The starting design is a 117-residue nanobody (VHH) directed at a LytTR family transcriptional regulator from Bacteroidota, or possibly one domain of that protein. No experimental measurements are used here, so every structure and every effect on binding is a computational prediction.

Target sequence: MPQSIVLHTISETHIVRVQDIIYCKGDGPYTFFNLVNGKHLLVSKPLKHYEEILAAPWFLRTHQSYLVNKNYVEKIARSEYLVLKNNEEIPVSSRRKNYILNALAAL

Starting nanobody: QVQLQESGGGLVQAGGSLRLSCKASGIFLSSNAVTWYRQAPGKERELVALIFSSGWINTVDSVKGRFTISRDNVQNTVYLEMNNLKPEDTAVYYCNALDSSSRRAYWGQGTQVTVSS

Folding the sequences together gives this model.
């Protein structure tokens, strides 16, 4: 059963299914959401807030600024970045490499 | 007294180019998230391009490769360079700044872009 979250953007409030979130990118007090179907949302809450909601094992904090839905990961390149199914590249911080490799192996 | 002023819109033929400007006063765009939105008649306002204070940028898939967002910190201005314009790009374009300290959103009045075939 899919879970949904409420995202209060600057223009409107969205009810978003968790399965439709590809990744989140944080910048200070803000979080950018990359969704399926080319949709992008910006909210004024920090990435840490969403890391507490969008938790393991489904979402991986690959970097201080990235939270990634593992269902959209295509591959990990040289243990330095993820390539997503939409061909975007997401960094993996050096101290998180083994955690990310183990989490992806459990798929 | 935060003010955002868009400019650079107009009528252009398909395949043409425009550069939109969003000049700010009362707020430093370099310290905030700045977004271009657009709204066509009868449609919802949609995010087009984003620049974070860090310089990280994103553009929506429908304009990727055609539109480029940039920031000039000296002029306190954010730009949207629009190339290879298509009739479906016709909309009012709005600049938005999210103030990192107050978390308030500030909007400009918008600038019309009309792309004729």
């Amino acid at each position: 059963m899919p879970q949904s979250i409420v995202l209060h953007t600057i223009s409107e409030t969205h009810i978003v299914r968790v399965q439709d979130i590809i990744y989140c990118k944080g910048d200070g007090p803000y979080t950018f959401f990359n969704l399926v179907n080319g949709k992008h949302l910006l909210v004024s809450k920090p990435l840490k807030h969403y890391e507490e909601i969008l938790a393991a094992p489904w979402f991986l904090r690959t970097h201080q600024s990235y939270l990634v839905n593992k269902n959209y990961v295509e591959k990990i390149a040289r243990s330095e970045y993820l390539v997503l199914k939409n061909n975007e590249e997401i960094p993996v911080s050096s101290r998180r490499k083994n955690y990310i490799l183990n989490a992806l192996a459990a798929l | 007294q935060v003010q955002l002023q868009e400019s650079g819109g107009g009528l252009v033929q398909a395949g043409g180019s425009l550069r939109l400007s969003c000049k700010a006063s009362g707020i430093f765009l370099s310290s905030n998230a700045v977004t271009w939105y657009r709204q066509a008649p009868g449609k919802e306002r949609e995010l087009v391009a984003l620049i974070f204070s860090s310089g990280w940028i994103n553009t929506v898939d429908s304009v990727k490769g055609r539109f480029t967002i940039s920031r000039d910190n000296v002029q306190n201005t954010v730009y949207l360079e629009m190339n290879n314009l298509k009739p479906e790009d016709t909309a009012v374009y709005y600049c938005n700044a999210l103030d990192s300290s107050s978390r308030r959103a500030y909007w400009g009045q918008g600038t019309q872009v009309t792309v004729s075939s």

Residues are numbered sequentially along each chain, without an antibody numbering scheme. The nanobody's CDR2 lies across the target's strands, where L50, F52, W56 and N58 gather around target F32. CDR3 meets target Y30 and L42, while target I10 sits in a loop against CDR3 and framework residues Y37 and W107. Each step makes one or more replacements in the nanobody and is compared with the running best.

Q: What happens when N58S in CDR2 is combined with L98R and S100H in CDR3?

A: The design is predicted to bind better, and it becomes the running best. S58 preserves asparagine's contact with target F32 and its hydrogen bond to H40. R98, like leucine, lies against target I10, Y30 and L42, but trades a backbone hydrogen bond with Y30 for bonds to S44 and the L42 backbone. H100 also gives up a backbone bond with target Y30, stays against that ring, and reaches P29 and D27, hydrogen-bonding to the latter. The longer polar side chains may help, but no single replacement can be credited.

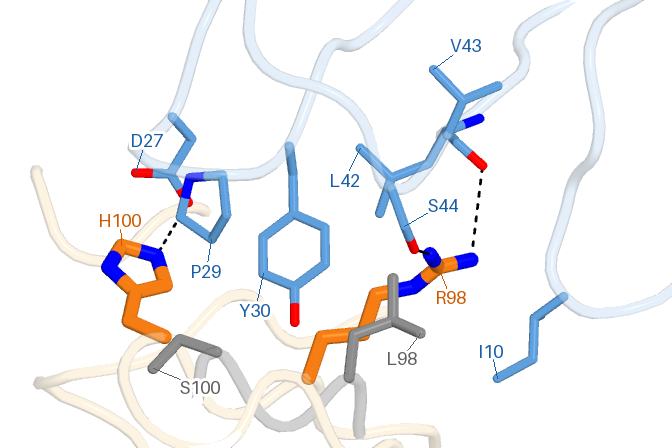
L98R and S100H near target I10, D27, P29, Y30, L42 and S44, with old side chains gray, new ones orange and target residues blue. Dashes in these pictures mark polar contacts in a single prediction; the discussion ignores those that don't recur across predictions.

Q: How does A105N, in CDR3, fare?

A: It ranks lower and is dropped. Asparagine touches target I10 as alanine does, but nanobody H100 loses its hold on target D27, and R103 leaves target P29. A larger, polar group beside the hydrophobic isoleucine may shift the loop.

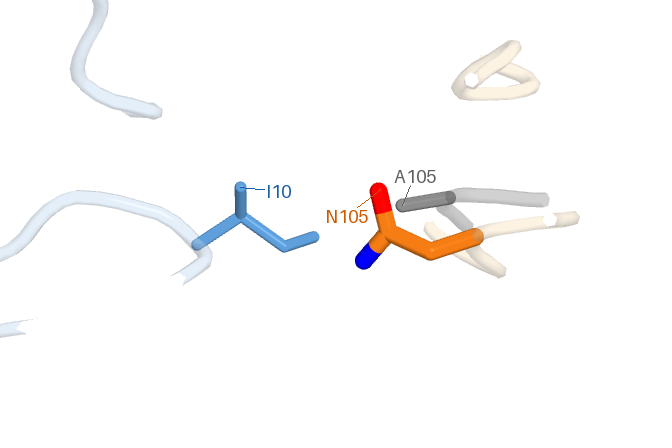
A105N beside target I10.

Q: What about F52N and S58H in CDR2, together with N96V in CDR3?

A: This variant is far less likely to bind, by the model, and is discarded. Beforehand, F52 rests against target K25, D27, F32 and L42, S58 hydrogen-bonds to H40, and N96 grazes I10. Afterward, the nanobody cannot be placed reliably. Losing the broad phenyl ring is a plausible cause, though the three effects cannot be separated.

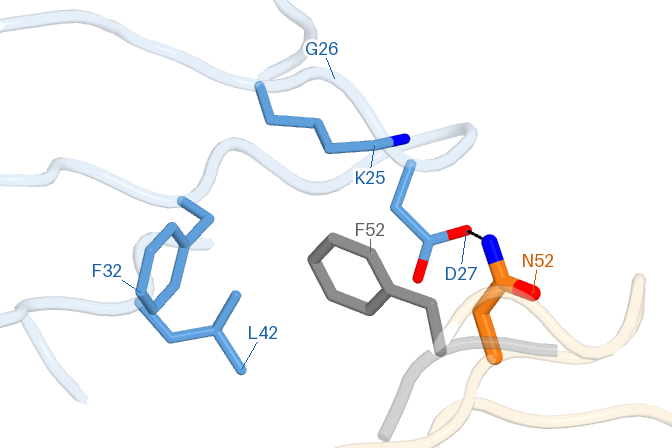
F52N among target K25, D27, F32 and L42.

Q: Does S53G, in CDR2, make a difference?

A: Predicted binding is about the same, so serine stays. In the running best S53 only brushes target D27, and glycine makes no lasting contact, which suggests this hydroxyl contributes little.

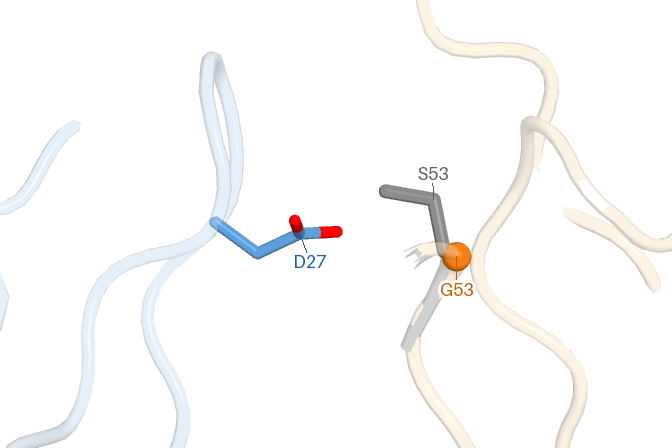
S53G near target D27.

Q: What does L50K do in CDR2?

A: It is predicted to diminish binding sharply and is not kept. Leucine sits against target F32, whereas the lysine variant finds no dependable binding position. Burying a charge beside that aromatic ring is probably costly.

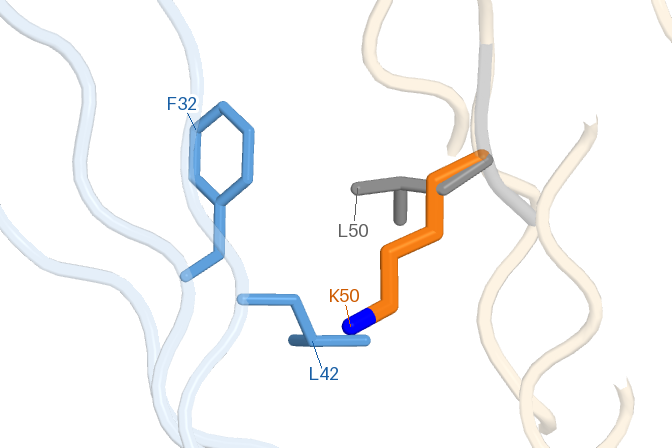
L50K, overlaid on the earlier design's pose, with target F32 and L42.

Q: How does the model respond to F52R?

A: The variant ranks far lower and is set aside. Phenylalanine spans target K25, D27, F32 and L42, but with arginine no convincing complex forms. Although arginine could in principle pair with D27, a flexible, charged chain seems a poor substitute for the ring.

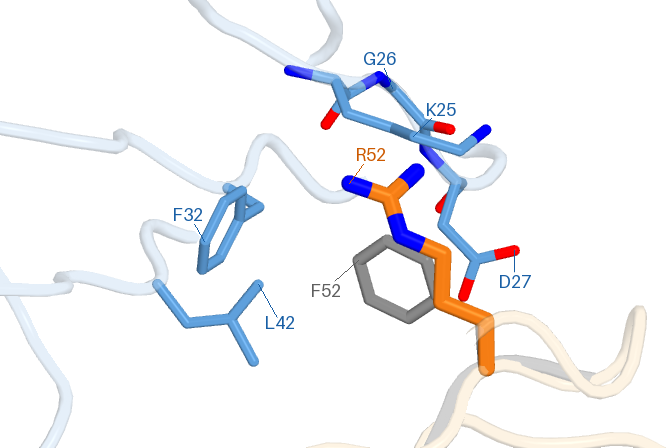
F52R, overlaid on the earlier design's pose, with target K25, D27, F32 and L42.

Q: What follows from T35R, in CDR1?

A: The design is predicted to bind much worse, and threonine remains. T35 makes only glancing contact with target L42, yet the arginine variant has no well-defined pose. There may be no room for a long, charged side chain beside that leucine.

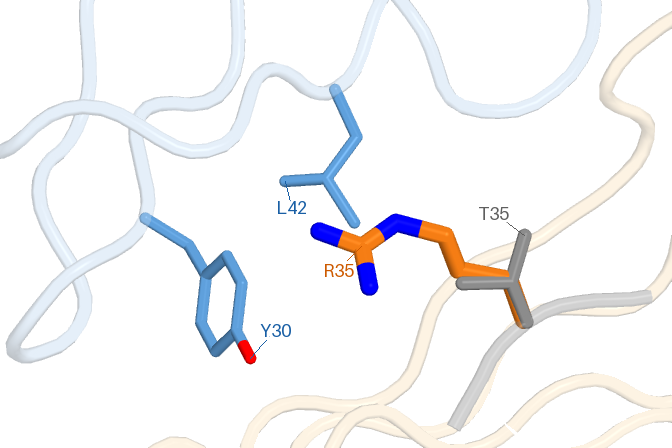
T35R, overlaid on the earlier design's pose, with target Y30 and L42.

Q: And S58T, in CDR2?

A: The ranking is essentially unchanged, and the running best keeps serine. Threonine still touches target F32 but lacks the hydrogen bond to H40, while nanobody L50 gains contact with target L42. Either that bond matters little or the added packing offsets it.

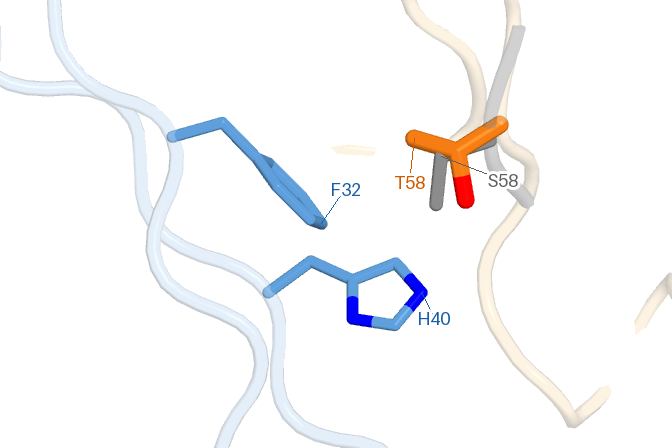
S58T beside target F32 and H40.

Q: What if R98L restores the original CDR3 leucine?

A: The variant is about as likely to bind, by the model, so arginine is retained. Leucine covers the same target residues, I10, Y30 and L42, without the hydrogen bonds to S44 and the L42 backbone. Those bonds appear dispensable, and arginine alone is unlikely to explain the first step's gain.

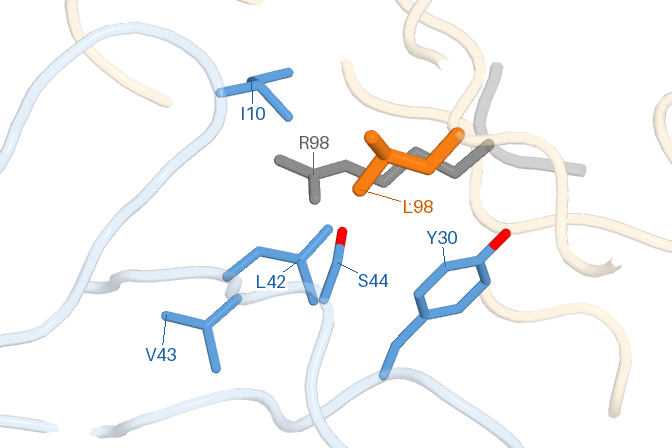
R98L among target I10, Y30, L42 and S44.

Q: How do F52V, S58V and T59S work together in CDR2?

A: They are predicted to diminish binding greatly, and none is carried forward. The set removes the ring lying against target F32 and L42, takes away the hydroxyl bonded to H40, and trims a threonine that skims H40. No trustworthy pose remains. Valine may be too small at position 52, but this step does not isolate it.

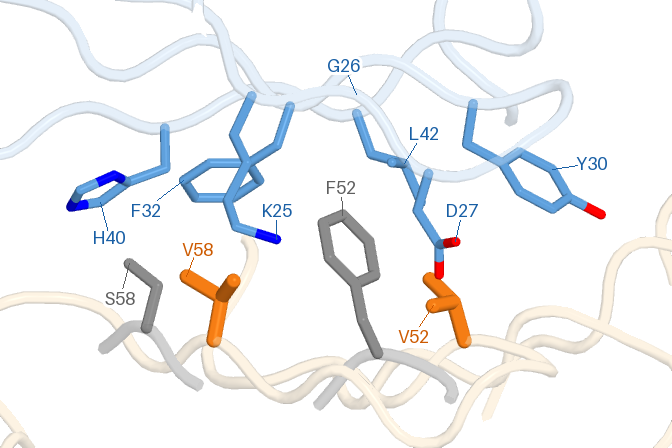
F52V and S58V with target K25, D27, Y30, F32, H40 and L42.

Q: What comes of F52K in CDR2 with N96Y and R98W in CDR3?

A: The combination ranks far lower and is abandoned. Lysine displaces the phenyl ring from beside target F32 and L42, while large aromatics replace N96, at the edge of target I10, and R98, which lies along I10, Y30 and L42. The model cannot settle on a complex. Lost packing, crowding or both could be responsible.

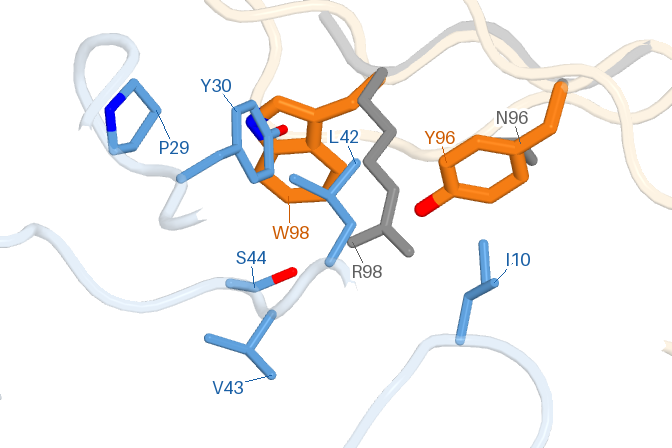
R98W and N96Y, overlaid on the earlier design's pose, near target I10, Y30, L42 and S44.

Q: What is the effect of N32D, in CDR1?

A: It is predicted to boost binding, and this design takes over as the running best. Asparagine has no stable target contact, whereas aspartate leans against target Y30 and hydrogen-bonds to it. A carboxylate is a good acceptor for a tyrosine hydroxyl, which may explain the gain. The wider interface adjusts too: nanobody A33 meets target Y30 and L47 meets H40 and L41, while W56 leaves Y23, V60 leaves H40, and D99 loses its backbone bond to Y30.

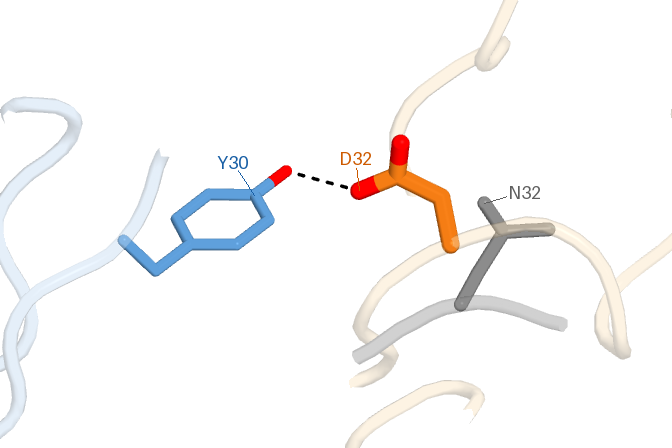
N32D beside target Y30.

Q: What happens with D32I at the same position?

A: The design is predicted to bind far worse, so aspartate stays. Isoleucine cannot make the hydrogen bond to target Y30 and does not stay in contact with the target. Nanobody L47 and L50 also lose packing, and gains at F52, V60 and H100 evidently do not compensate. This position seems to favor a polar partner for the tyrosine.

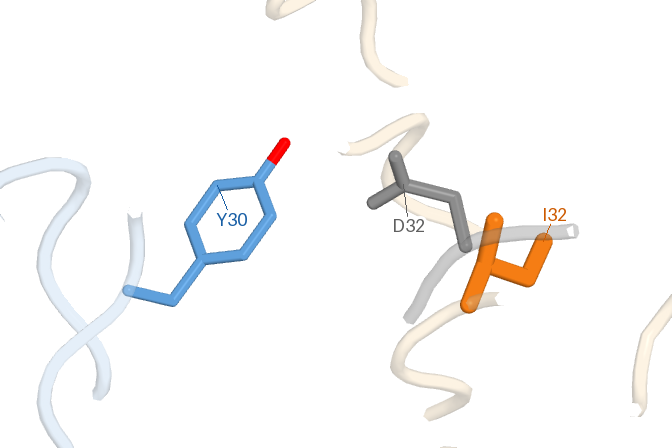
D32I near target Y30.

Q: How does W56I, in CDR2, compare?

A: It ranks much lower and is not adopted. Tryptophan lies against target K25 and F32 and hydrogen-bonds to Y66, while the isoleucine variant has no reliable placement. Isoleucine is hydrophobic too, but offers neither the broad ring nor its hydrogen-bond donor.

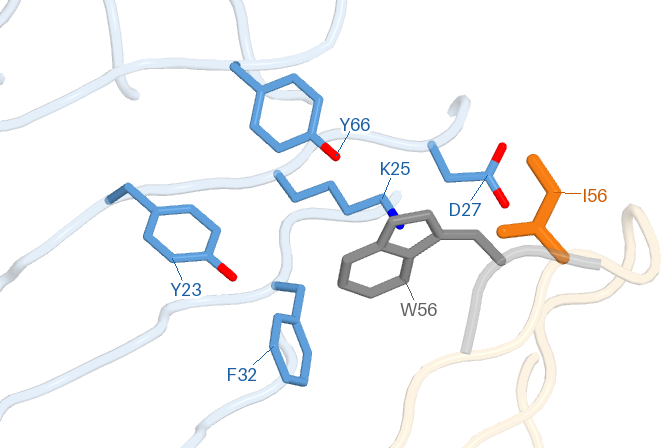
W56I among target Y23, K25, D27, F32 and Y66.

Q: What about A33V in CDR1 with R98E and A105N in CDR3?

A: By the model, this design is less likely to bind, and the running best stands. V33 adds target L42 to alanine's contact with Y30. E98 keeps arginine's hydrogen bond to target S44 but now only rests against Y30 instead of bonding to it, and N105 still touches I10. Nanobody D32 loses its grip on target Y30, and L47 leaves H40. A second acidic group near Y30 might disturb D32, but A105N already ranks lower alone, so the cause is uncertain.

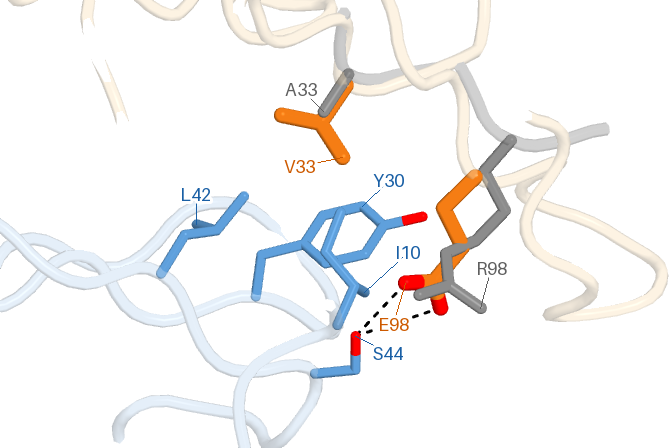
R98E and A33V with target I10, Y30, L42 and S44.

Q: What does F52Y do in CDR2?

A: Predicted binding is much worse, and phenylalanine is kept. In the running best its ring nestles against target D27, Y30 and L42, but with tyrosine the pose becomes uncertain. Only a hydroxyl is added, so the site may be too snug or too dry to accept it.

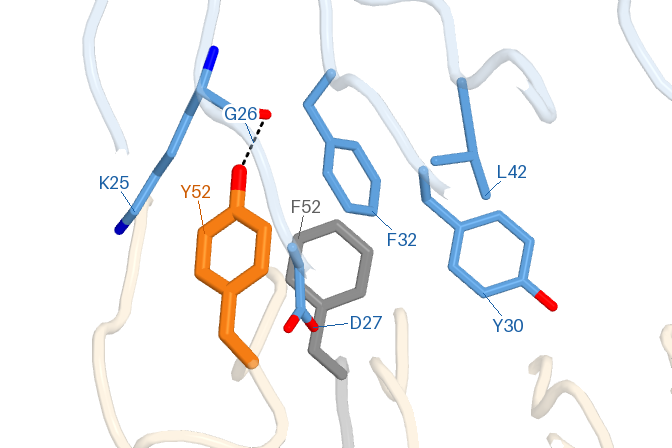
F52Y among target K25, D27, Y30, F32 and L42.

Q: How does L50F turn out?

A: The replacement is predicted to diminish binding severely and is left behind. Leucine fits against target F32 and L42, whereas phenylalanine yields no credible complex. Since lysine also ranks far lower here, this CDR2 position probably needs both a nonpolar side chain and the right shape.

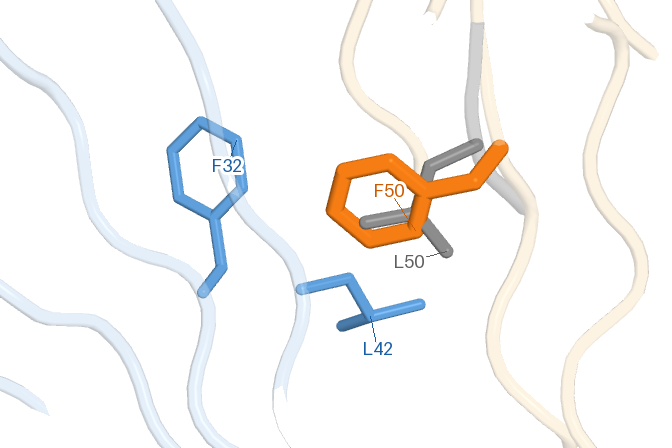
L50F beside target F32 and L42.

Q: What is the result of W56Q?

A: The nanobody is far less likely to bind, by the model, and tryptophan remains. Glutamine could in principle donate a hydrogen bond to target Y66, but it lacks the flat surface that meets K25 and F32, and no firm pose emerges. Taken with W56I, this suggests that neither polarity nor hydrophobicity alone can stand in for the indole.

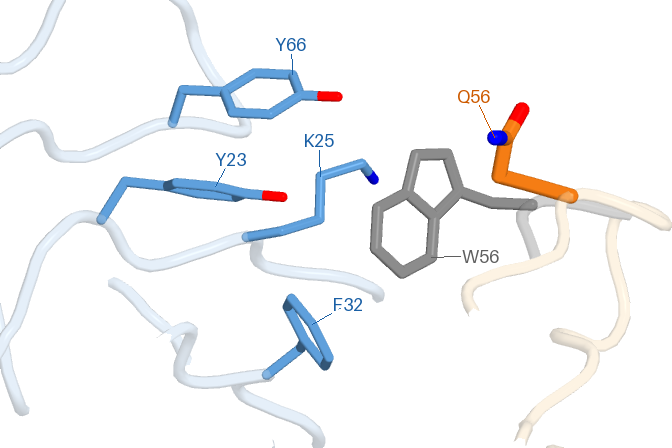
W56Q, overlaid on the earlier design's pose, with target Y23, K25, F32 and Y66.

Q: And F52S?

A: It ranks far lower and is not retained. Serine removes the ring that contacts target D27, Y30 and L42, and the model finds no clear way to seat the nanobody. With smaller, charged and hydroxyl-bearing alternatives all faring poorly, the site appears to need a close nonpolar fit.

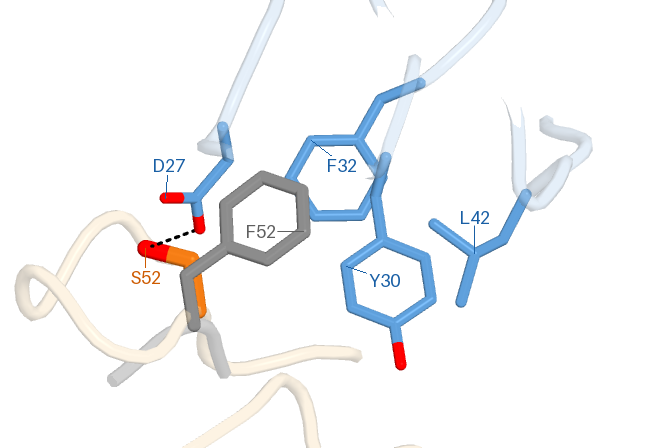
F52S among target D27, Y30, F32 and L42.

The best design overall carries N32D, N58S, L98R and S100H. It is predicted to bind far better than the starting nanobody, and its interface is modelled with confidence.

Final nanobody: QVQLQESGGGLVQAGGSLRLSCKASGIFLSSDAVTWYRQAPGKERELVALIFSSGWISTVDSVKGRFTISRDNVQNTVYLEMNNLKPEDTAVYYCNARDHSSRRAYWGQGTQVTVSS

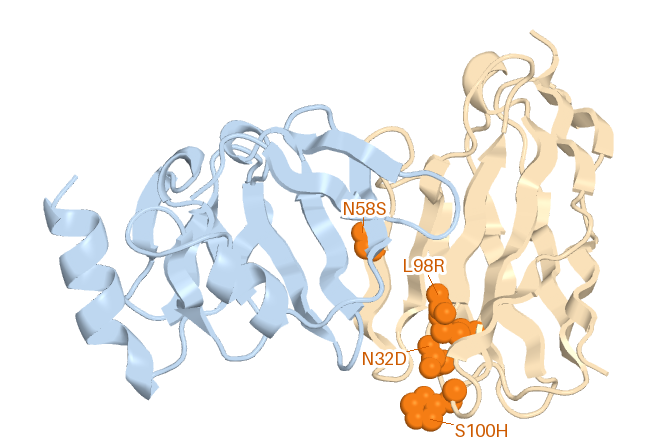
The whole final complex, with the target pale blue, the nanobody pale orange and side chains that differ from the start as orange spheres.

For this target, the predictions favor a closely fitted hydrophobic CDR2 over the patch formed by target Y30, F32 and L42. That means leucine at nanobody position 50, phenylalanine at 52, and tryptophan at 56, which also hydrogen-bonds to target Y66. In CDR1 they favor aspartate at 32 as a partner for target Y30. Target I10 is cradled by nanobody Y37, N96, A105 and W107, with small alanine preferred to asparagine at 105. At the rim, nanobody K64 forms a salt bridge with target E88, though no step tests its value.

Other positions look more forgiving: serine or glycine at 53, serine or threonine at 58, and arginine or leucine at 98 rank alike in the designs where they are compared. H100 arrives only as part of a set and has no steady target contact in the final model, so its own worth is unknown. The predictions argue against charged side chains at 50 or 52, arginine at 35, isoleucine at 32, a bulkier ring at 50 or 52, and giving up the aromatic side chain at 52 or 56.